Interviewer: A glycine, the one residue without a side chain, lies in a strand at the binding site of our target, a DUF3247 domain-containing protein.

The target sequence is: MGRQARHVYTDQASIHQLESLVEELPANGHVVLLLKDGSSCDGVVSTRPNVQVFRDAEEREGINATVQLERPDVPEWTRQVWLDQIVRVEHLDSIMASEN

The starting antibody Fv is: VH: EVQLLESGGGLVQPGGSLRLSCAASGFTDDEYIDSWVRQAPGKGLEWVSSINSEDGTTYYADSVKGRFTISRDNSKNTLYLQMNSLRAEDTAVYYCARDTFDPLYIFNSMQVWGQGTTVTVSS VL: QAVLTQPASLSASPGASASLTCTLRSGINVGPYIIYWYQQKPGSPPQYLLRYFSPSLKQQGSGVPSRFSGSKDASANAGILLISGLQSEDEADYYCMIIQDGSKVFGGGTKLTVL

Predicted starting complex, target first:
Amino acid sequence: MGRQARHVYTDQASIHQLESLVEELPANGHVVLLLKDGSSCDGVVSTRPNVQVFRDAEEREGINATVQLERPDVPEWTRQVWLDQIVRVEHLDSIMASEN
Amino acid sequence: EVQLLESGGGLVQPGGSLRLSCAASGFTDDEYIDSWVRQAPGKGLEWVSSINSEDGTTYYADSVKGRFTISRDNSKNTLYLQMNSLRAEDTAVYYCARDTFDPLYIFNSMQVWGQGTTVTVSS
Amino acid sequence: QAVLTQPASLSASPGASASLTCTLRSGINVGPYIIYWYQQKPGSPPQYLLRYFSPSLKQQGSGVPSRFSGSKDASANAGILLISGLQSEDEADYYCMIIQDGSKVFGGGTKLTVL
């Protein structure tokens, strides 16, 4: 994907927060992402995101991640979202109670 | 607390151009989203355009795409709307609005509004 | 079809409650959206009132009285602004708004008259 990110992170707290978000975004999860800009975006997670190394505009290295959403009823619709922009993940179709 | 003040409105002929400004004063976060919203006489609110101050991403209503350009001068804390190819239906009060910091969420959409500036497009 | 539909007018008595609806177009579910509400009095710019996504993810504007509250009615596919204990100063136009892919979309507004 890209080697560039608007924001990159090296501190332990930010890294733990990104990793926690990865755990909330399993492949095929039907989610609403609540974003820092006060908007939301819903869709189905294409693949579980992973944390990667990026460079920012000042060429500093750090980590971030992206998640891709798709909508089954709109075959060519996709949206990439940076994990550091996600305030909260809500799961839309948790009707099936897990017997885990 | 941020305060917003629009300027640059006036009377212009169809096909003309006008540039609106929105000066912000008070505290400004490192990242914010500014919007232009217009209201034709006796009508409701219509969002026109938005810009993210940090990454420069812009958004436009279909009614203004290709004619209007939103921009910012971060050093002057000023938002602009360049309006070209003006039409009678662009006649409205134009407000600027800013998404502000919310400790529970980073931004809150259009929490702060200016007073508005009036644009009249008439021959 | 408009993305957000609001009734053009609503009247209610002082001390009563008013329930202002903001209905999303067929094919757009209210559940995933944050519903923003704005008040506008004659001759004044709009003012932010509140936003609502869920009971745990809602926010009241600074200085907005607690008698203003938001909710959603999934069966009507609508956001709801409830104003209880109506006062004469609540007479105003009320707009709902959602953000769709970076675009901000307003409803047509409801003129609330307090009799």

Designer: All structures and binding effects here are predictions, not measurements, and may be mistaken. Numbering runs sequentially along each chain. Binder residues are marked heavy or light, and the rest are the target's. Each design edits the best so far, called the reference.

Interviewer: Light Ile34, in CDR-L1, grazes Gly38 and Ser40. Does Ile34His gain or lose affinity?

Designer: It loses much of its predicted affinity, and no reliable pose emerges. A polar ring may fit poorly against this strand.

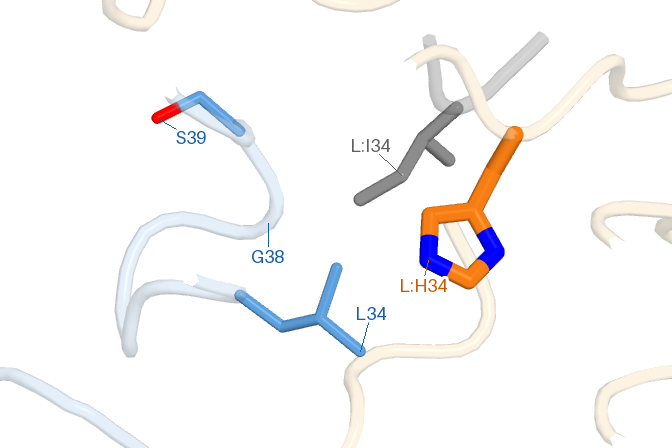
Light Ile34His is shown near target Leu34, Gly38 and Ser39, with the old side chain gray, the new orange and the target blue. Dashes in these pictures mark polar contacts in a single prediction; only those that persist from model to model count as bonds in the text.

Interviewer: Heavy Glu31 brushes Lys36, while heavy Phe107 lies against Lys36 and Asp37, bonding backbone to backbone with Lys36. What do you anticipate from heavy Glu31Asn/Phe107Ser with light Ile34Tyr?

Designer: A steep decline in predicted binding. The pose is uncertain, and no edit can be blamed individually.

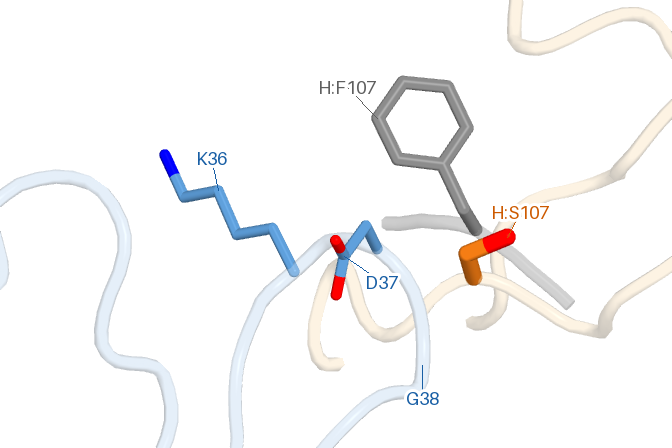
Heavy Phe107Ser is shown with target Lys36, Asp37 and Gly38.

Interviewer: Heavy Ile106, in CDR-H3, only just reaches Lys36. What would you expect from Ile106Thr?

Designer: Expect roughly unchanged binding. Threonine meets Val87, apparently to little benefit, so the reference stays.

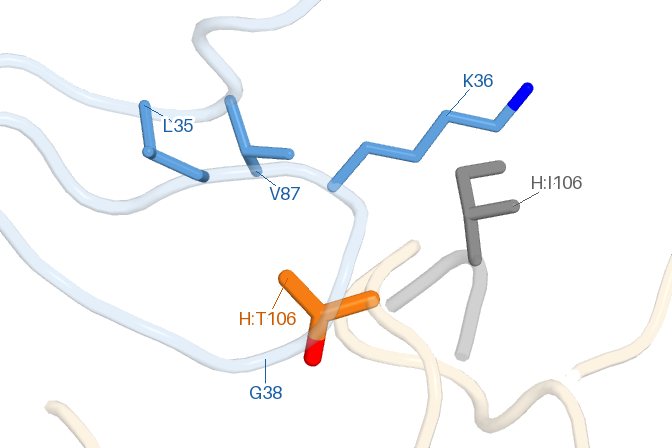
Heavy Ile106Thr is shown with target Leu35, Lys36, Gly38 and Val87.

Interviewer: Light Phe53, in CDR-L2, rests on target Val32, Leu34 and Glu90. Does Phe53Leu gain or lose?

Designer: It loses predicted affinity and has no dependable pose. Leucine may cover that largely hydrophobic patch less well than a flat ring.

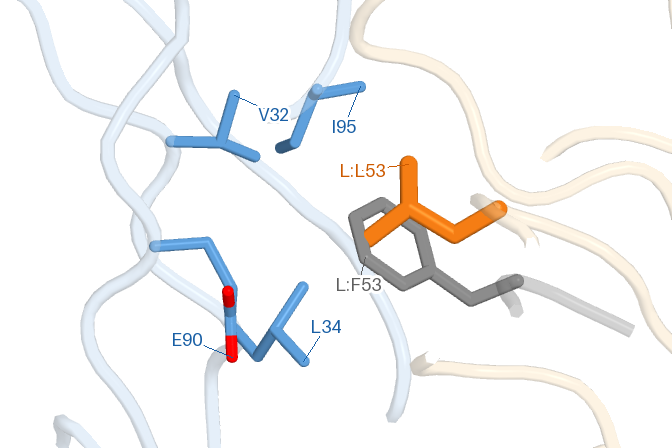
Light Phe53Leu is shown with target Val32, Leu34, Glu90 and Ile95.

Interviewer: Back at heavy Ile106, with its faint touch on Lys36, what do you anticipate from Ile106Met?

Designer: A large predicted improvement, making this the reference. Methionine reaches target Leu34, Gly38 and Val87, and light Ile34 settles against Ser40. The longer, flexible chain probably fills space that branched isoleucine and threonine cannot.

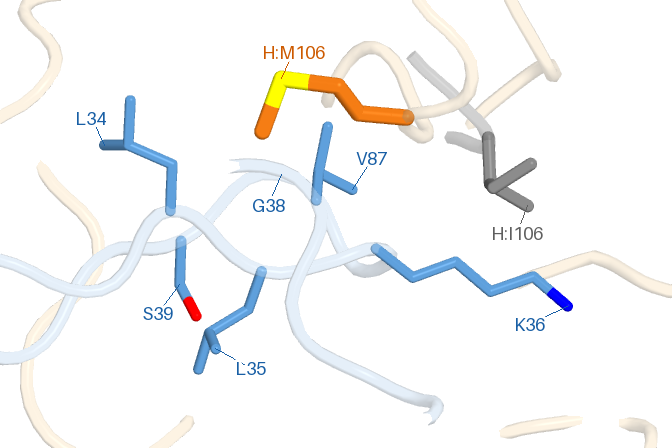
Heavy Ile106Met is shown with target residues including Leu34, Gly38 and Val87.

Interviewer: Light Tyr36, in CDR-L1, hydrogen-bonds to the Gly38 backbone. What should I expect from Tyr36Phe?

Designer: Expect much weaker binding. Without the hydroxyl that bond disappears, as do heavy Met106's contact with Gly38 and heavy Phe107's backbone bond. The tyrosine seems to help position its neighbours.

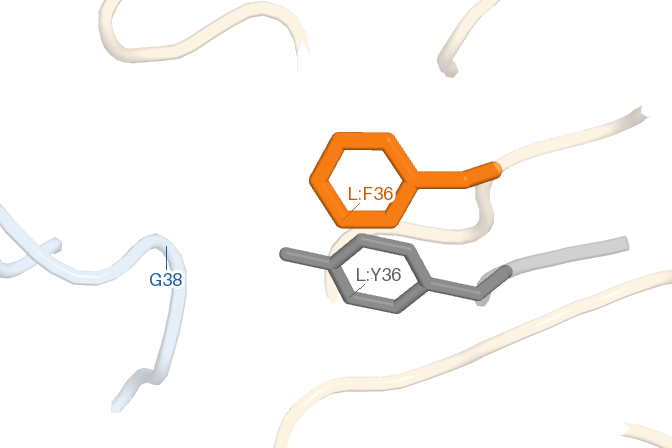
Light Tyr36Phe is shown with target Gly38.

Interviewer: Does replacing that same hydrogen-bonding residue through light Tyr36Lys gain or lose affinity?

Designer: It loses heavily in the prediction. Lysine still bonds to Gly38, yet the same heavy-chain contacts vanish, despite new ones from CDR-H2. The position probably needs ring and hydroxyl together.

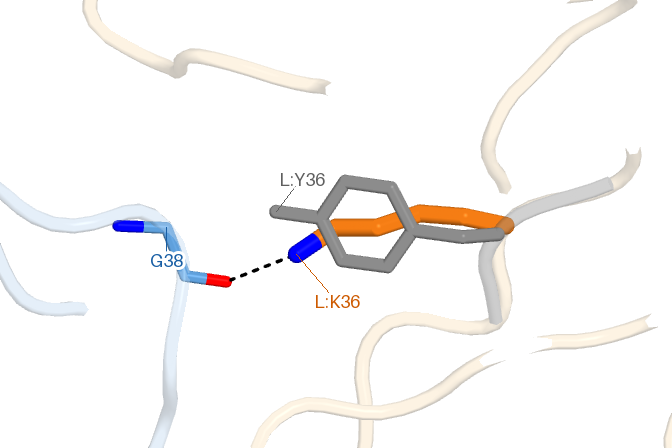
Light Tyr36Lys is shown with target Gly38.

Interviewer: Heavy Phe101 and Phe107 both lean on Lys36, and light Ile34 now meets target Leu34, Ser39 and Ser40. What do you anticipate from heavy Phe101Gln/Phe107Gln with light Ile34Gln?

Designer: A sharp predicted decline. Heavy Gln107 bonds to the Lys36 backbone, but heavy Gln101 has no lasting contact and light Gln34 only skims the surface. Lost hydrophobic packing is a plausible shared cause.

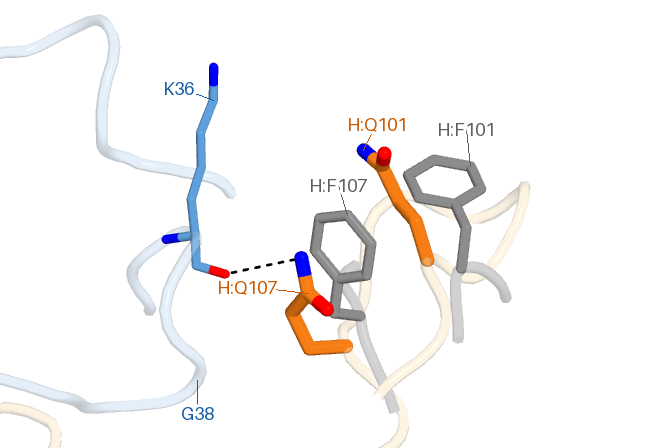
Heavy Phe101Gln/Phe107Gln is shown with target Lys36 and Gly38, the old binder overlaid on the new pose.

Interviewer: Heavy Asp55, in CDR-H2, forms a salt bridge with Arg6. What would you expect from Asp55Arg?

Designer: Expect about the same binding, so the reference stands. Arginine makes a backbone hydrogen bond with Arg6 and also bonds to Gln85, perhaps offsetting the like charges now close together.

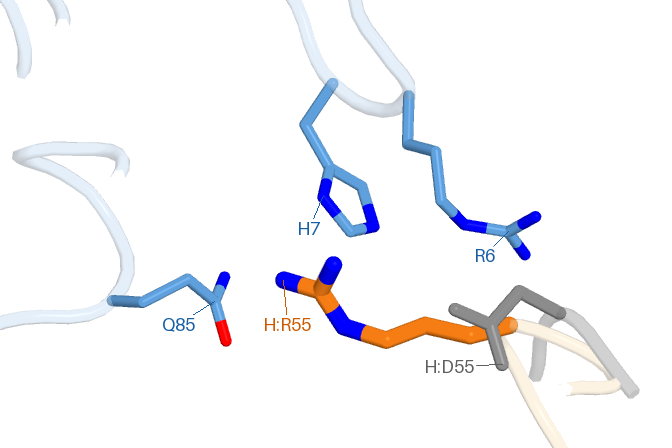
Heavy Asp55Arg is shown with target Arg6, His7 and Gln85.

Interviewer: Light Gly31, in CDR-L1, scarcely meets Ile95. Does Gly31Trp gain or lose?

Designer: It loses predicted affinity. Tryptophan covers His30, Val32, Asp42 and Leu92, but heavy Met106 leaves Gly38 and heavy Phe107 loses its backbone bond. The bulky ring may shift the binder at the expense of central contacts.

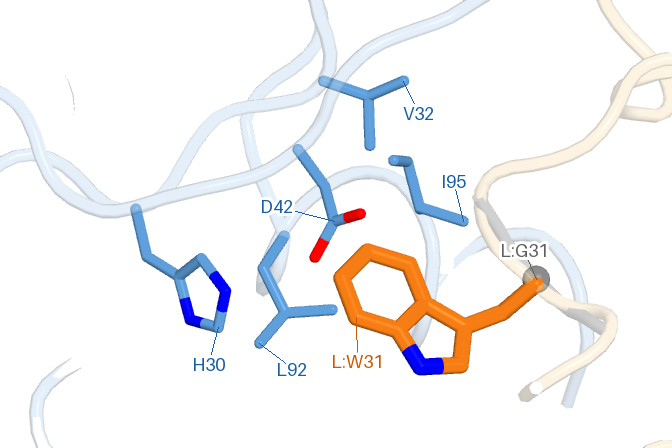
Light Gly31Trp is shown with target His30, Val32, Asp42, Leu92 and Ile95.

Interviewer: Heavy Phe107 holds Lys36, light Phe53 covers the Val32 patch, and light Ser56 hydrogen-bonds to Arg88. What do you anticipate from heavy Phe107Tyr with light Phe53Asp/Ser56Arg?

Designer: A large predicted decline, without a trustworthy pose. Aspartate near Glu90 and arginine near Arg88 could both be repelled, though the edits' effects cannot be separated.

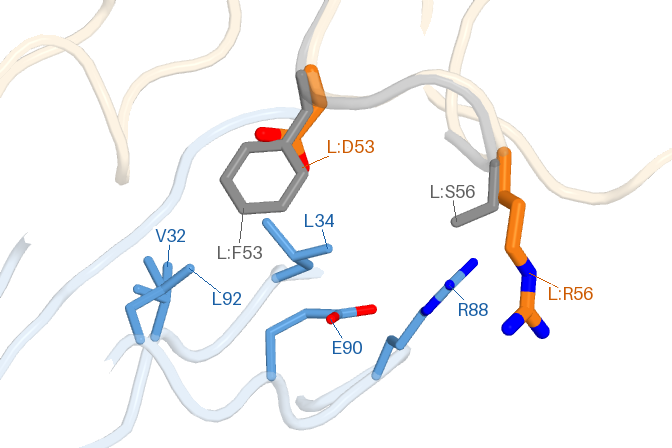
Light Phe53Asp/Ser56Arg is overlaid on the earlier pose, with target Val32, Leu34, Arg88, Glu90 and Leu92.

Interviewer: What would you expect from light Phe53Met, replacing the ring over target Val32, Leu34 and Glu90?

Designer: Expect weaker binding. Methionine keeps the hydrophobic partners but loses Glu90, and heavy Asp55's salt bridge goes. As with leucine, being nonpolar seems insufficient without the ring's breadth.

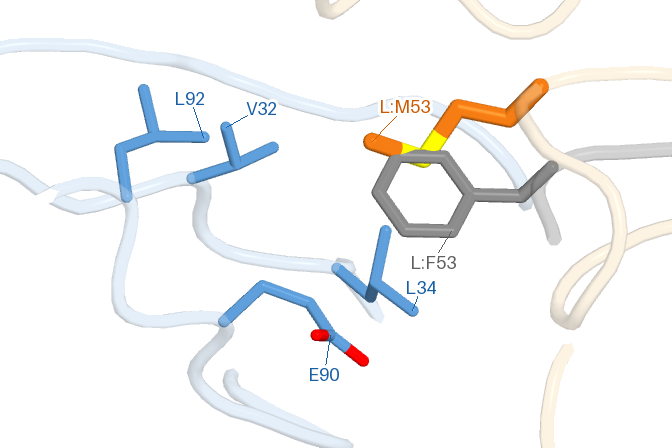
Light Phe53Met is shown with target Val32, Leu34, Glu90 and Leu92.

Interviewer: Heavy Phe101 touches Lys36. Light Pro32 meets Val32 and Asp42, with a backbone bond to Ser40, and light Leu57 contacts target Leu34 and Arg88. Does heavy Phe101Leu with light Pro32Thr/Leu57Gly gain or lose?

Designer: It gains predicted affinity, and all three edits enter the reference. Heavy Leu101 and light Thr32 keep the old contacts, while light Gly57 hardly reaches Arg88. The contacts don't explain the gain.

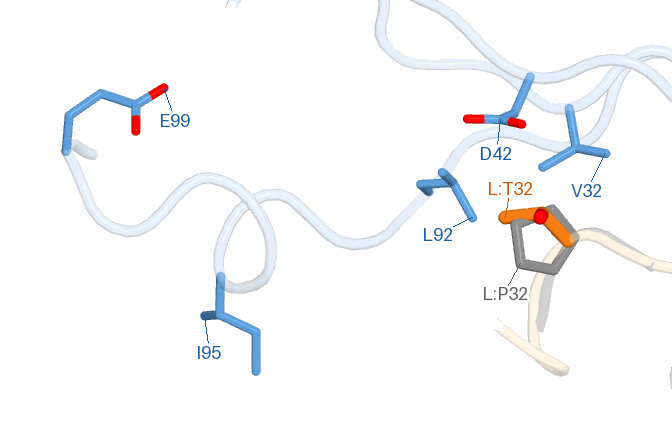
Light Pro32Thr is shown with target Val32, Asp42, Leu92, Ile95 and Glu99.

Interviewer: Light Ile34 still lies against target Leu34, Ser39 and Ser40. What do you anticipate from Ile34Thr?

Designer: A steep predicted decline. Threonine makes only glancing contacts, and light Ser56 loses a hydrogen bond to Arg88. Together with histidine, this suggests that isoleucine's shape and nonpolar surface matter here.

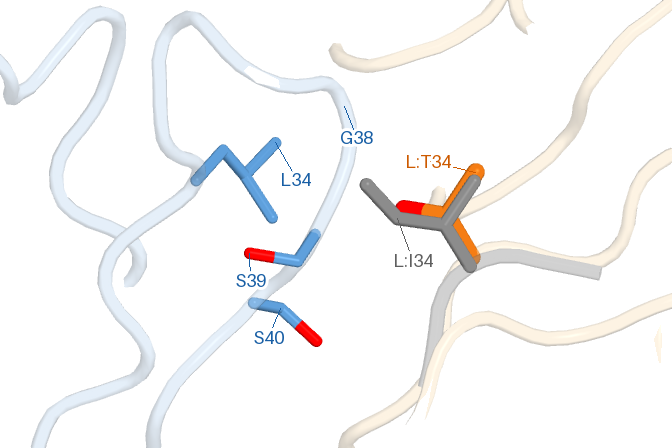
Light Ile34Thr is shown with target Leu34, Gly38, Ser39 and Ser40.

Interviewer: Light Gly57, in CDR-L2, just brushes Arg88. What would you expect from Gly57Phe?

Designer: Expect stronger binding, and this becomes the reference. The ring lies against target Leu34, Val87 and Arg88, and heavy Met106 gains contact with Lys36. Covering more of the hydrophobic patch probably helps.

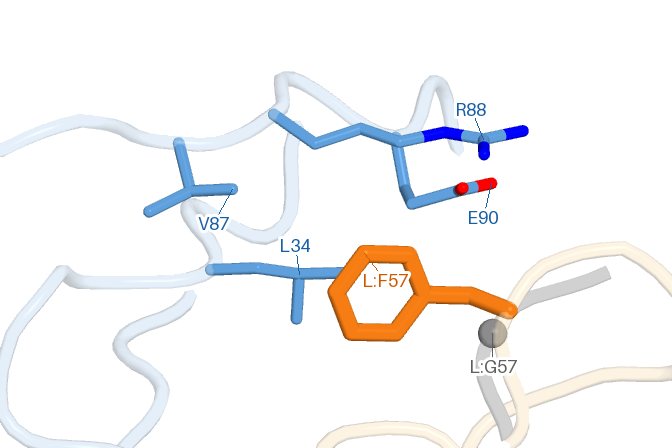
Light Gly57Phe is shown with target Leu34, Val87, Arg88 and Glu90.

Interviewer: Heavy Pro103 and light Gly31 have no stable target contact, and heavy Tyr105 grazes Lys36 and Val87. Does heavy Pro103Asp/Tyr105Gly with light Gly31Arg gain or lose?

Designer: Neither; predicted affinity is about level, so the edits are dropped. Light Arg31 meets Met96 and forms a salt bridge with Glu99, while the two heavy positions stay marginal. A peripheral salt bridge may add little, or the effects may cancel.

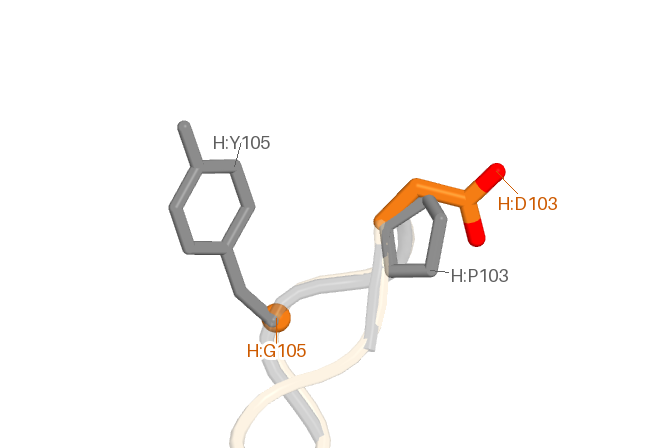
Heavy Pro103Asp/Tyr105Gly is shown, with no target residue close enough to draw.

Interviewer: And what do you anticipate from heavy Tyr105Phe, at that loose contact with Lys36 and Val87?

Designer: Essentially no predicted change, so tyrosine stays. Phenylalanine skims the same residues, suggesting the hydroxyl contributes little here.

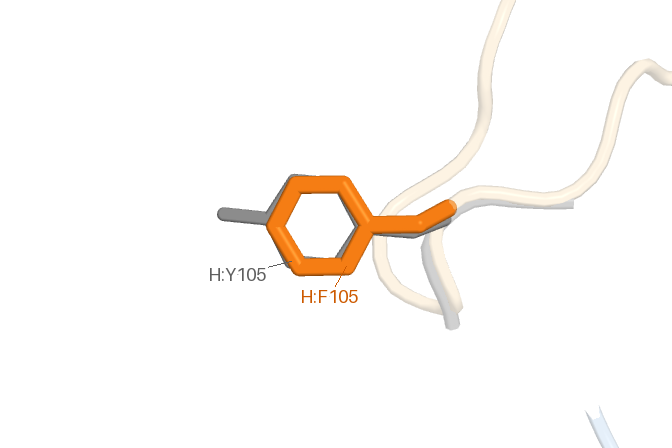
Heavy Tyr105Phe is shown, with no target residue close enough to draw.

Interviewer: Which design comes out best overall?

Designer: The one carrying heavy Phe101Leu/Ile106Met and light Pro32Thr/Leu57Phe, the last reached by way of glycine. Its predicted binding is far better than the start's, and its interface is confidently modelled.

Its sequence is: VH: EVQLLESGGGLVQPGGSLRLSCAASGFTDDEYIDSWVRQAPGKGLEWVSSINSEDGTTYYADSVKGRFTISRDNSKNTLYLQMNSLRAEDTAVYYCARDTLDPLYMFNSMQVWGQGTTVTVSS VL: QAVLTQPASLSASPGASASLTCTLRSGINVGTYIIYWYQQKPGSPPQYLLRYFSPSFKQQGSGVPSRFSGSKDASANAGILLISGLQSEDEADYYCMIIQDGSKVFGGGTKLTVL

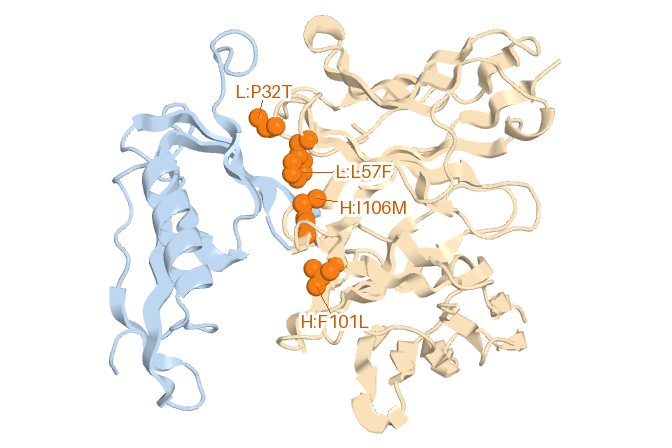
The final complex is shown with the target pale blue, the binder pale orange and side chains that differ from the start as orange spheres.

Interviewer: So what does this target want from a binder?

Designer: The predictions favor hydrophobic cover over target Val32, Leu34 and Val87: a long, flexible methionine at heavy 106, aromatic rings at light 53 and 57, and isoleucine at light 34. They also favor hydrogen bonds to the target's backbone, from the light Tyr36 hydroxyl to Gly38 and from the heavy Phe107 backbone to Lys36.

Heavy 55 and 105 appear more tolerant. The predictions argue against polar replacements at light 34, giving up the ring at light 53, removing either ring or hydroxyl at light 36, and adding bulk at the edge that disturbs the central contacts.